# Fitting a minibinder to an acidic surface

How can a helical binder grip a surface where acidic side chains lie among nonpolar patches and exposed loop backbone? Polar groups give up water when covered and need new partners, while nonpolar patches need side chains of a matching shape. This is the problem posed by the target, a DUF6292 domain-containing protein from Lentzea.

Target sequence: MTTTTSPSDDRSALGRRAAPEKTSEGTHLLTSALDRYVRQVAGVLGVPVEGVSFEVTDTATAYIALGDRAAAFPGRDVMLVWSATQGWAVSIETEPGEPLIALGRLSGDVVQAPERVVSFVAESLARCEAQPSPVVRPPSMGWSDLAECMDHYTS

Starting binder sequence: GIRRLLELVLERLRRALRTLLAARGPNAYYTPRRTKWTVRLAIEKLRRYRRELIENNAPEDLPRFYERMIRRIRRLADKIMADIRRLAQ

Here is the predicted structure of the unmutated complex.
């Protein structure tokens, strides 16, 4: 005969909060992978770690402070940004709360080879005009799959 | 929720200001730019949340709260950027 202990103790672990494509595990995996991937892209661009940041919260984003200026906007700082929904884009830095001035968006996969990102930056900086905002076409890829794509380039 | 987001934004801005006041080397150049991006992300998130509340017919006082917070964050960012411009001279 087995004695039963009360079931009301703290052993009721809450399962990780499930959200489509944004689980706790996926968030952790993407955070690590994005860190490595953005560092590699910044490294090829010659941007030191001080010019890089990233954030994986309810959204996943990264920022790289470019040193070069665009031909169309010679007095303005330029940034390279990434998001899980739109991929890589080059933009003029505007005041917070003002619309961005997009110079280009890297079409195709959200995660691409660092060398392709670098050539895309050079192309965007050389253009004589800003480009219109692209139509959003988010991938149906979960954050664990995004992390795997990034790891392909950083091994 | 919204309170935690605001606390995180404000804390990041305070840290950035302290770093600027003590900044040497690469951080003097990069911290203002990263701070601008952090503030932009916060404002964009607040605007998205406000928009979602309006689209879902939330009581009017809740979207107005978000709007007031966006204005507060913008004013703080303007003050910080003005300080950055003075320090860069």
């Amino acid at each position: 005969m087995t004695t039963t202990t009360s079931p009301s103790d703290d052993r009721s672990a809450l399962g990780r909060r499930a959200a489509p494509e944004k689980t706790s595990e996926g968030t952790h995996l993407l955070t690590s992978a994005l860190d490595r991937y953005v560092r590699q892209v910044a490294g090829v661009l010659g941007v030191p770690v001080e010019g890089v940041s990233f954030e994986v919260t309810d959204t996943a984003t990264a920022y790289i402070a470019l040193g070069d200026r665009a031909a169309a906007f010679p007095g303005r700082d330029v940034m390279l940004v990434w998001s899980a929904t739109q991929g890589w884009a080059v933009s003029i830095e505007t005041e917070p709360g003002e619309p961005l001035i997009a110079l280009g968006r890297l079409s195709g996969d959200v995660v691409q080879a660092p060398e392709r990102v670098v050539s895309f930056v050079a192309e965007s900086l050389a253009r004589c005009e800003a480009q219109p905002s692209p139509v959003v076409r988010p991938p149906s890829m979960g954050w664990s799959d995004l992390a795997e794509c990034m790891d392909h380039y950083t091994s | 929720g919204i309170r935690r987001l605001l606390e995180l934004v404000l804390e990041r801005l305070r840290r950035a200001l302290r770093t600027l006041l003590a900044a040497r080397g690469p951080n003097a150049y990069y911290t203002p730019r990263r701070t601008k991006w952090t503030v932009r992300l916060a404002i964009e998130k607040l605007r998205r949340y406000r928009r979602e509340l309006i689209e879902n017919n939330a009581p009017e006082d809740l979207p107005r709260f978000y709007e007031r917070m966006i204005r507060r964050i913008r004013r703080l960012a303007d003050k910080i950027m003005a300080d950055i411009r003075r320090l860069a001279q």

Structures and effects alike are computed: a model's assessment of the interface, not an experiment, settles each outcome. Each variant is made from, and compared with, the baseline, meaning the best design so far.

## Y30S

What happens when Y30S shortens an aromatic side chain in the binder's second helix? The predicted effect is neutral, and the baseline stays. Tyrosine rests against target P48, E50, G51 and A65, whereas serine reaches only E50. The ring's wider coverage appears dispensable in this background.

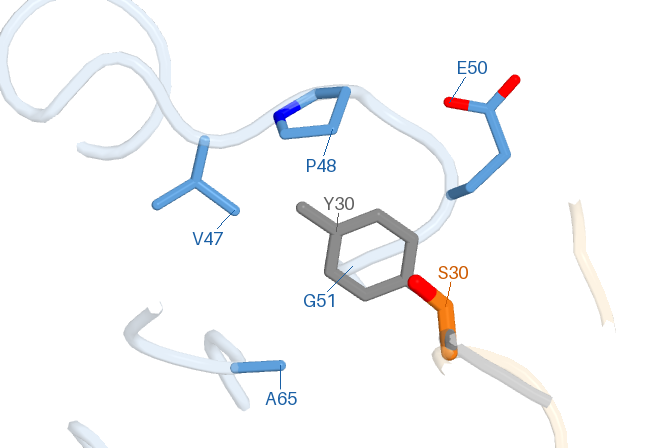
Y30S, with the old side chain gray, the new one orange, and target residues including P48, E50, G51 and A65 blue. Only one of the repeated predictions is pictured each time, with dashes for its possible hydrogen bonds; the text goes by what most predictions agree on, which may be fewer bonds.

## R33V + R40V

How does the binder respond to R33V + R40V, both in helix 2? The predicted effect is strongly negative, so both arginines stay. Binder R33 forms salt bridges with target D77 and E93 and hydrogen bonds to the backbone of L66 and V78. Binder R40 bonds to the target backbone at T94, E95 and E98.

Valine side chains can supply none of these bonds, which may explain the loss. However, the variant cannot be placed reliably on the target, and neither substitution can be blamed alone.

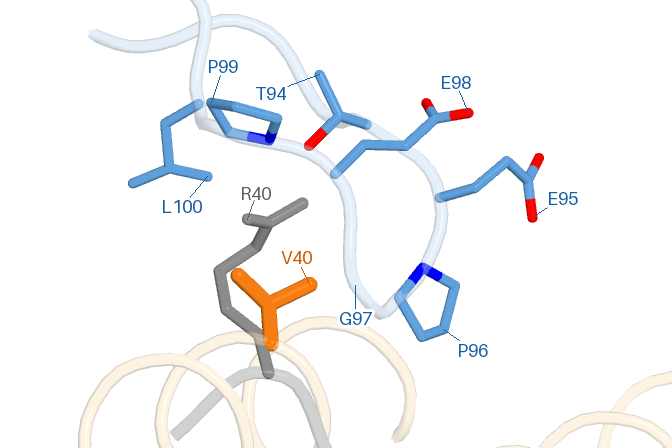
R40V beside the target loop from T94 to L100.

## R33Y + K45N

What follows from R33Y + K45N, which makes two charged positions in helix 2 uncharged but polar? The pair has a neutral predicted effect and is not kept. Binder Y33 gives up arginine's salt bridges but lies against target Y63, A65 and D77, with a hydrogen bond to D77.

Binder N45 only grazes target T59, where lysine pairs with E55 and D58 and bonds to T57. The tyrosine may compensate, or the lost bonds may contribute little.

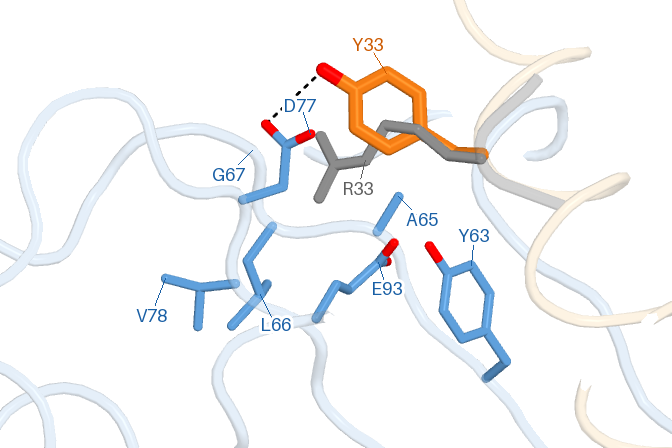
R33Y among target residues including Y63, A65, D77 and E93.

## K36R

Does K36R, exchanging one positive side chain for another in helix 2, matter? Its predicted effect is neutral, and lysine stays. Both residues form a salt bridge with target E93 and touch P96, so they seem to do the same job.

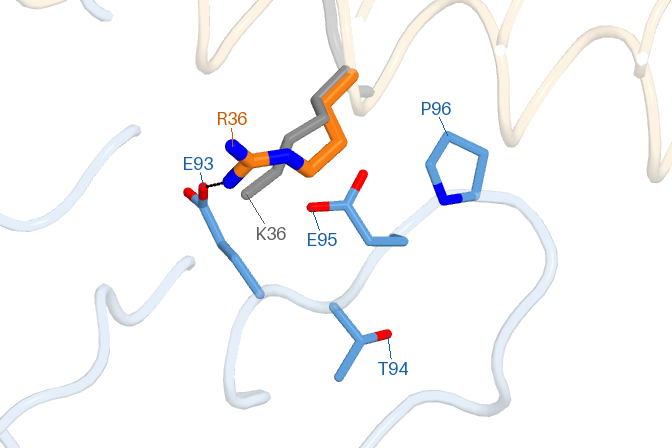
K36R next to target E93, T94, E95 and P96.

## L46I + R68E

What comes of L46I + R68E, a change of branching in helix 2 and of charge in helix 3? The predicted effect is neutral, leaving the baseline in place. Neither binder position has a steady target contact before or after, which fits that result.

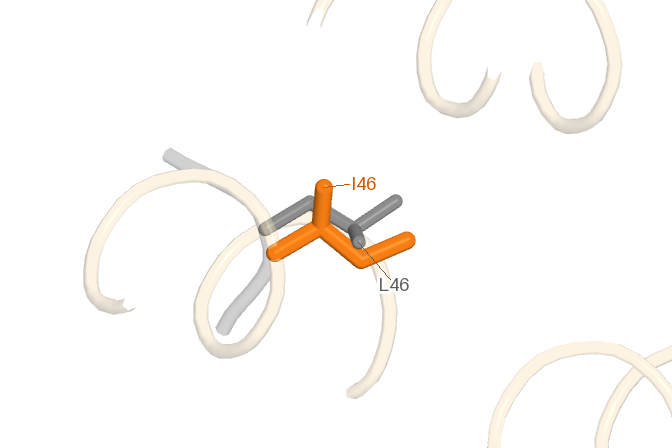
L46I, with no target residue near enough to draw.

## R33N

How does R33N, a short amide in helix 2, fare? It is neutral in its predicted effect and is not adopted. Binder N33 hydrogen bonds to target D77 and touches E93, but arginine's salt bridges and backbone bonds are gone. Binder K36 also loses its bridge to target E93. A modest polar contact apparently suffices here while the rest of the starting sequence is intact.

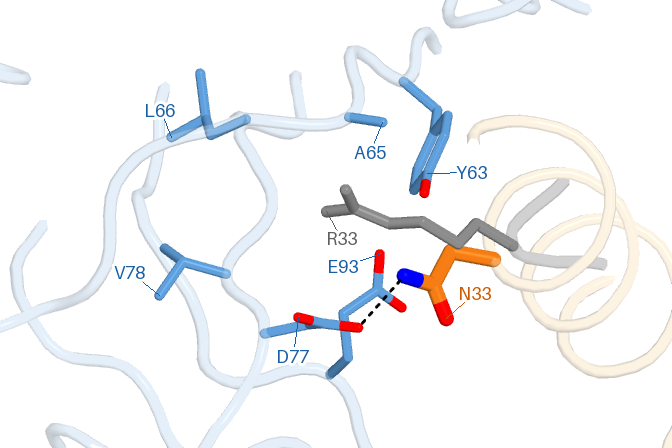
R33N with target residues including A65, D77 and E93.

## R74N

What does R74N do at the edge of the interface, in helix 3? The predicted effect is neutral, so R74 remains. Arginine just brushes target G97, and asparagine brushes P96 and G97, while binder I43 loses its contact with target G97. These peripheral contacts probably carry little weight.

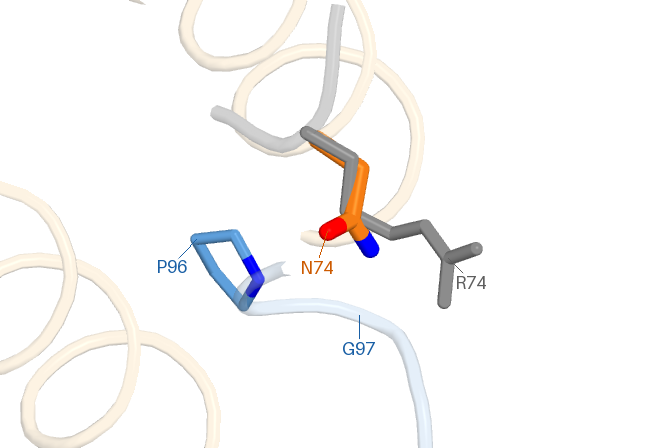
R74N near target P96 and G97, with the old binder laid onto the new pose.

## D61S

What if D61S removes a negative charge from a binder loop? The predicted effect is positive, and this variant becomes the baseline. Neither residue touches the target steadily, so contacts do not explain the gain. Less repulsion from an acidic target is one possibility, and a change in loop shape is another.

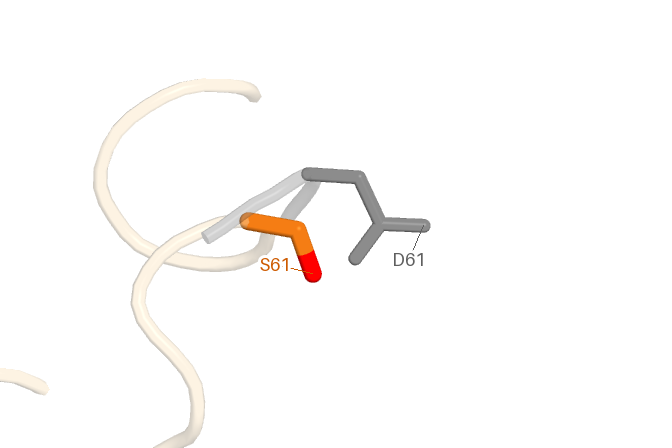
D61S, with no target residue within drawing range.

## Y29E + R33D

How does helix 2 fare with the acidic pair Y29E + R33D? A large negative effect is predicted, and the pair is dropped. In the baseline, binder Y29 skims target L66, G67 and D77, while binder R33 pairs with target D77 and E93.

The variant has no trustworthy modelled placement. Repulsion between the new carboxylates and the target's is a plausible cause, though the share of each substitution is unknown.

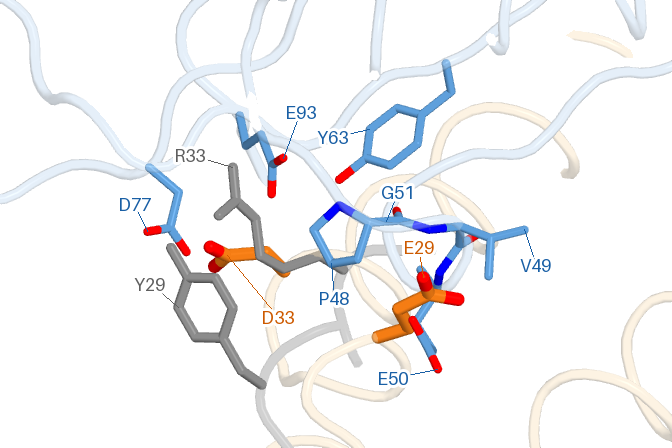
Y29E + R33D laid onto the earlier design's pose, with target residues including E50, Y63, D77 and E93.

## R40N

What does R40N change where helix 2 meets a target loop? The predicted effect is neutral, and the baseline holds. Arginine bonds to the backbone of target T94, E95 and E98 and leans on P96 and L100. Asparagine bonds to the backbone of T94 and G97, while binder K45 gains contact with target T59. The loop does not seem to require a positive charge here.

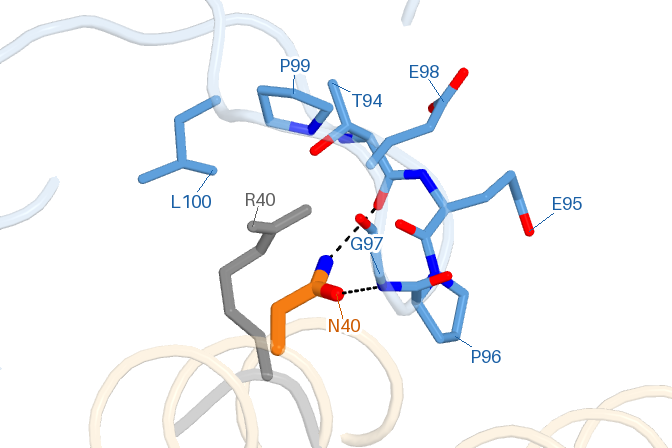
R40N alongside target T94 through L100.

## L17R + R40M

What results from L17R + R40M, which adds an arginine to helix 1 and removes one from helix 2? Together they have a positive predicted effect, and both join D61S in the baseline. Binder position 17 has no steady target contact either way. Binder M40 gives up arginine's hydrogen bonds and nestles against target T94, E95, P96 and L100.

Elsewhere, binder K45 gains a hydrogen bond to target T59, and binder R48 loses its bridge to target D58. Flexible methionine may fit the loop without the cost of burying a charge, but no variant separates its contribution from that of L17R.

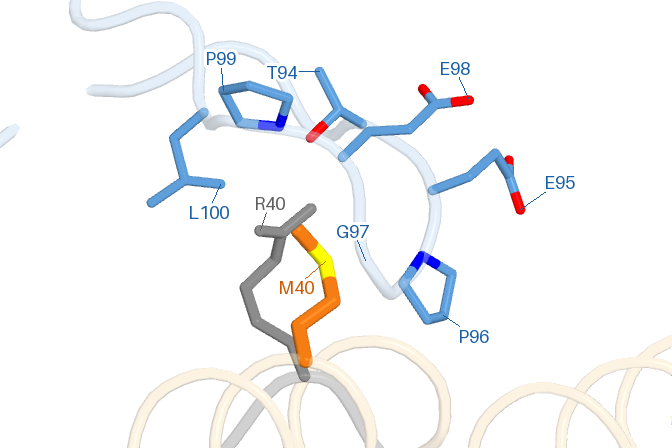
R40M with the target loop containing T94, E95, P96 and L100.

## R33F

How does R33F, a nonpolar ring in helix 2, compare? Its predicted effect is strongly negative, and arginine is retained. Phenylalanine contacts target Y63, A65 and D77 but replaces none of arginine's salt bridges or hydrogen bonds. Binder K36 also loses its contacts with target E95 and P96.

Tyrosine and asparagine, tolerated on an earlier baseline, both hydrogen bond to target D77. This suggests a cost for covering that carboxylate without offering a partner.

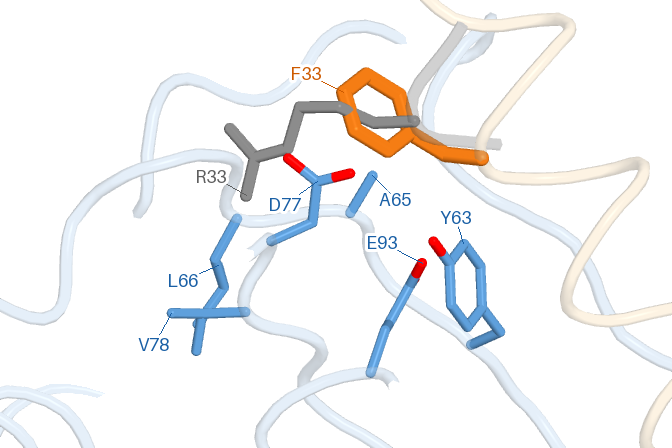
R33F facing target residues including Y63, A65, D77 and E93.

## Y30R + R33N

What happens when Y30R + R33N alters neighbouring turns of helix 2? The baseline is unchanged, because the predicted effect is strongly negative. Binder R30 trades tyrosine's contact with target E50 for one with V47 and bonds to the backbone of A65. Binder N33 bonds to target D77 and makes a backbone hydrogen bond with Y63, but lacks arginine's salt bridges.

Since R33N alone is neutral in the starting design, its tolerance may depend on binder Y30 or R40, both absent here.

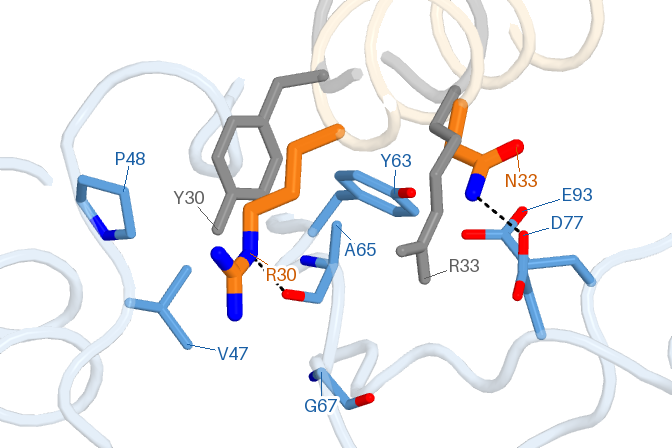
Y30R + R33N with target residues including V47, P48, Y63, A65 and D77.

## R47E

What does the charge reversal R47E do in helix 2? A positive effect is predicted, and E47 enters the baseline. Arginine touches target G97 and bonds to its backbone, whereas glutamate has no steady target contact.

Elsewhere, binder L5 and R48 gain contacts with target D58, and binder R12 packs against target E55. Some packing on target E50 is lost, as is the bridge from binder K36 to target E93. The gain may reflect a shift in how the binder sits, since the local contacts do not account for it.

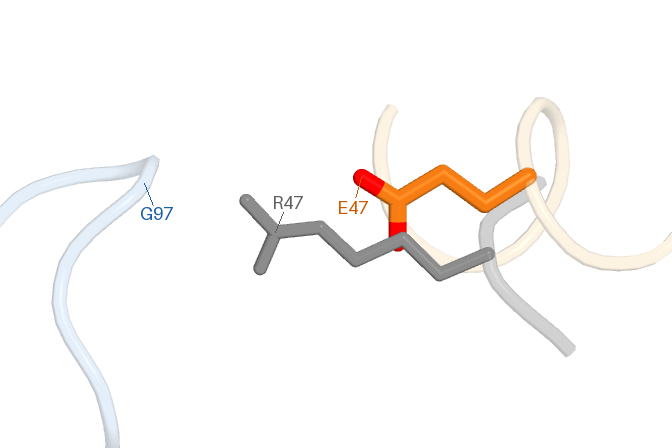
R47E near target G97.

## Y30R

How does Y30R behave with binder R33 in place? The predicted effect is neutral, and tyrosine stays. Arginine keeps the contacts with target P48 and G51, adds V47 and bonds to the backbone of A65. Binder R34 moves its backbone bond from target E50 to V49. The long side chain seems able to stand in for the ring, suggesting that Y30R alone does not explain the loss with Y30R + R33N, although the baselines differ.

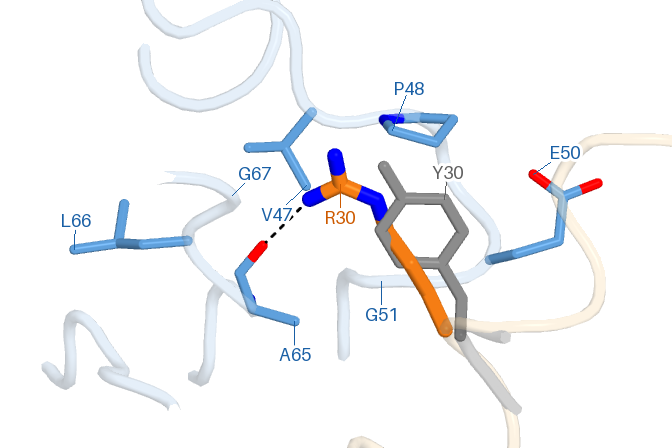
Y30R beside target residues including V47, P48, G51 and A65.

## Y30N

What about Y30N, a short amide at the same position? Here the predicted effect is strongly negative, and the substitution is discarded. Asparagine touches target E50 and G51 but, unlike tyrosine, misses P48 and A65. Binder L5 and M81 also lose their contacts with target D58 and P96, respectively.

Size alone cannot explain this, because the smaller serine is neutral in the starting design. The altered baseline may rely more on this patch, or asparagine may suit the helix poorly.

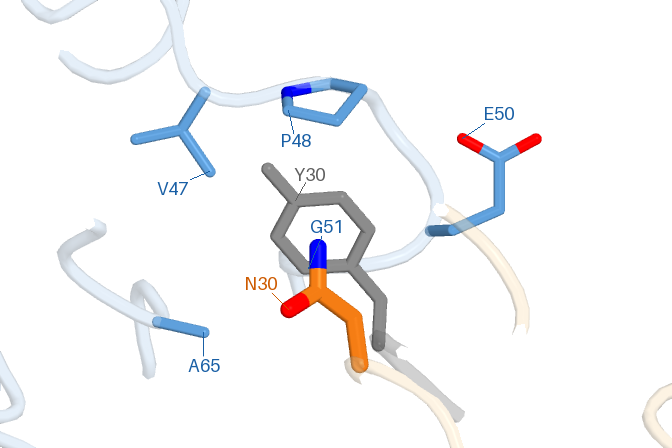
Y30N with target V47, P48, E50, G51 and A65.

## The resulting design

The best design carries L17R + R40M + R47E + D61S. Relative to the start, the combined predicted effect is strongly positive, and the interface is modelled with confidence.

Final binder sequence: GIRRLLELVLERLRRARRTLLAARGPNAYYTPRRTKWTVMLAIEKLERYRRELIENNAPESLPRFYERMIRRIRRLADKIMADIRRLAQ

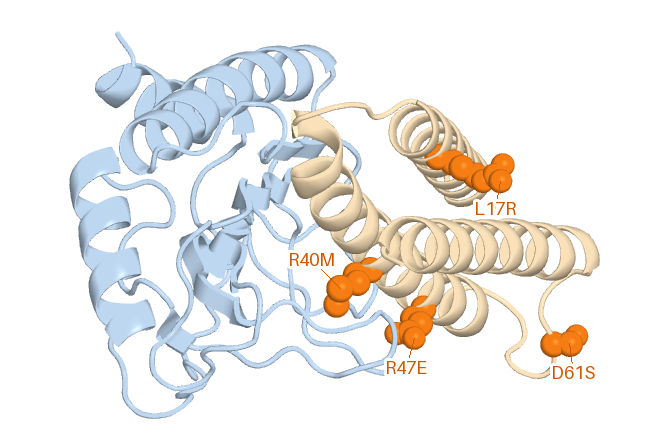
The whole final complex, with the target pale blue, the binder pale orange and side chains that differ from the start as orange spheres.

## What this target wants from a binder

The predictions favor an interface carried by helix 2. Binder W37 covers target Y63, M79 and V81, with binder R34 alongside, while binder R12, K45 and R48 pair with target E55 or D58. None of these positions is varied alone, so their roles are inferred from contacts.

At binder position 33, the predictions favor a hydrogen bond donor for target D77, with arginine the dependable choice. Position 30 suits tyrosine or arginine, both long enough to reach target P48, and position 36 accepts lysine or arginine. Methionine at position 40, introduced with R17, fits against target T94 to P96. Binder S61 and E47 are favored without steady target contacts, so more positive charge is not a general rule.

The predictions argue against phenylalanine at binder position 33, asparagine at 30, valines at both 33 and 40, acids at both 29 and 33, and Y30R combined with R33N. A substitution tolerated on one baseline may be costly once its neighbours change.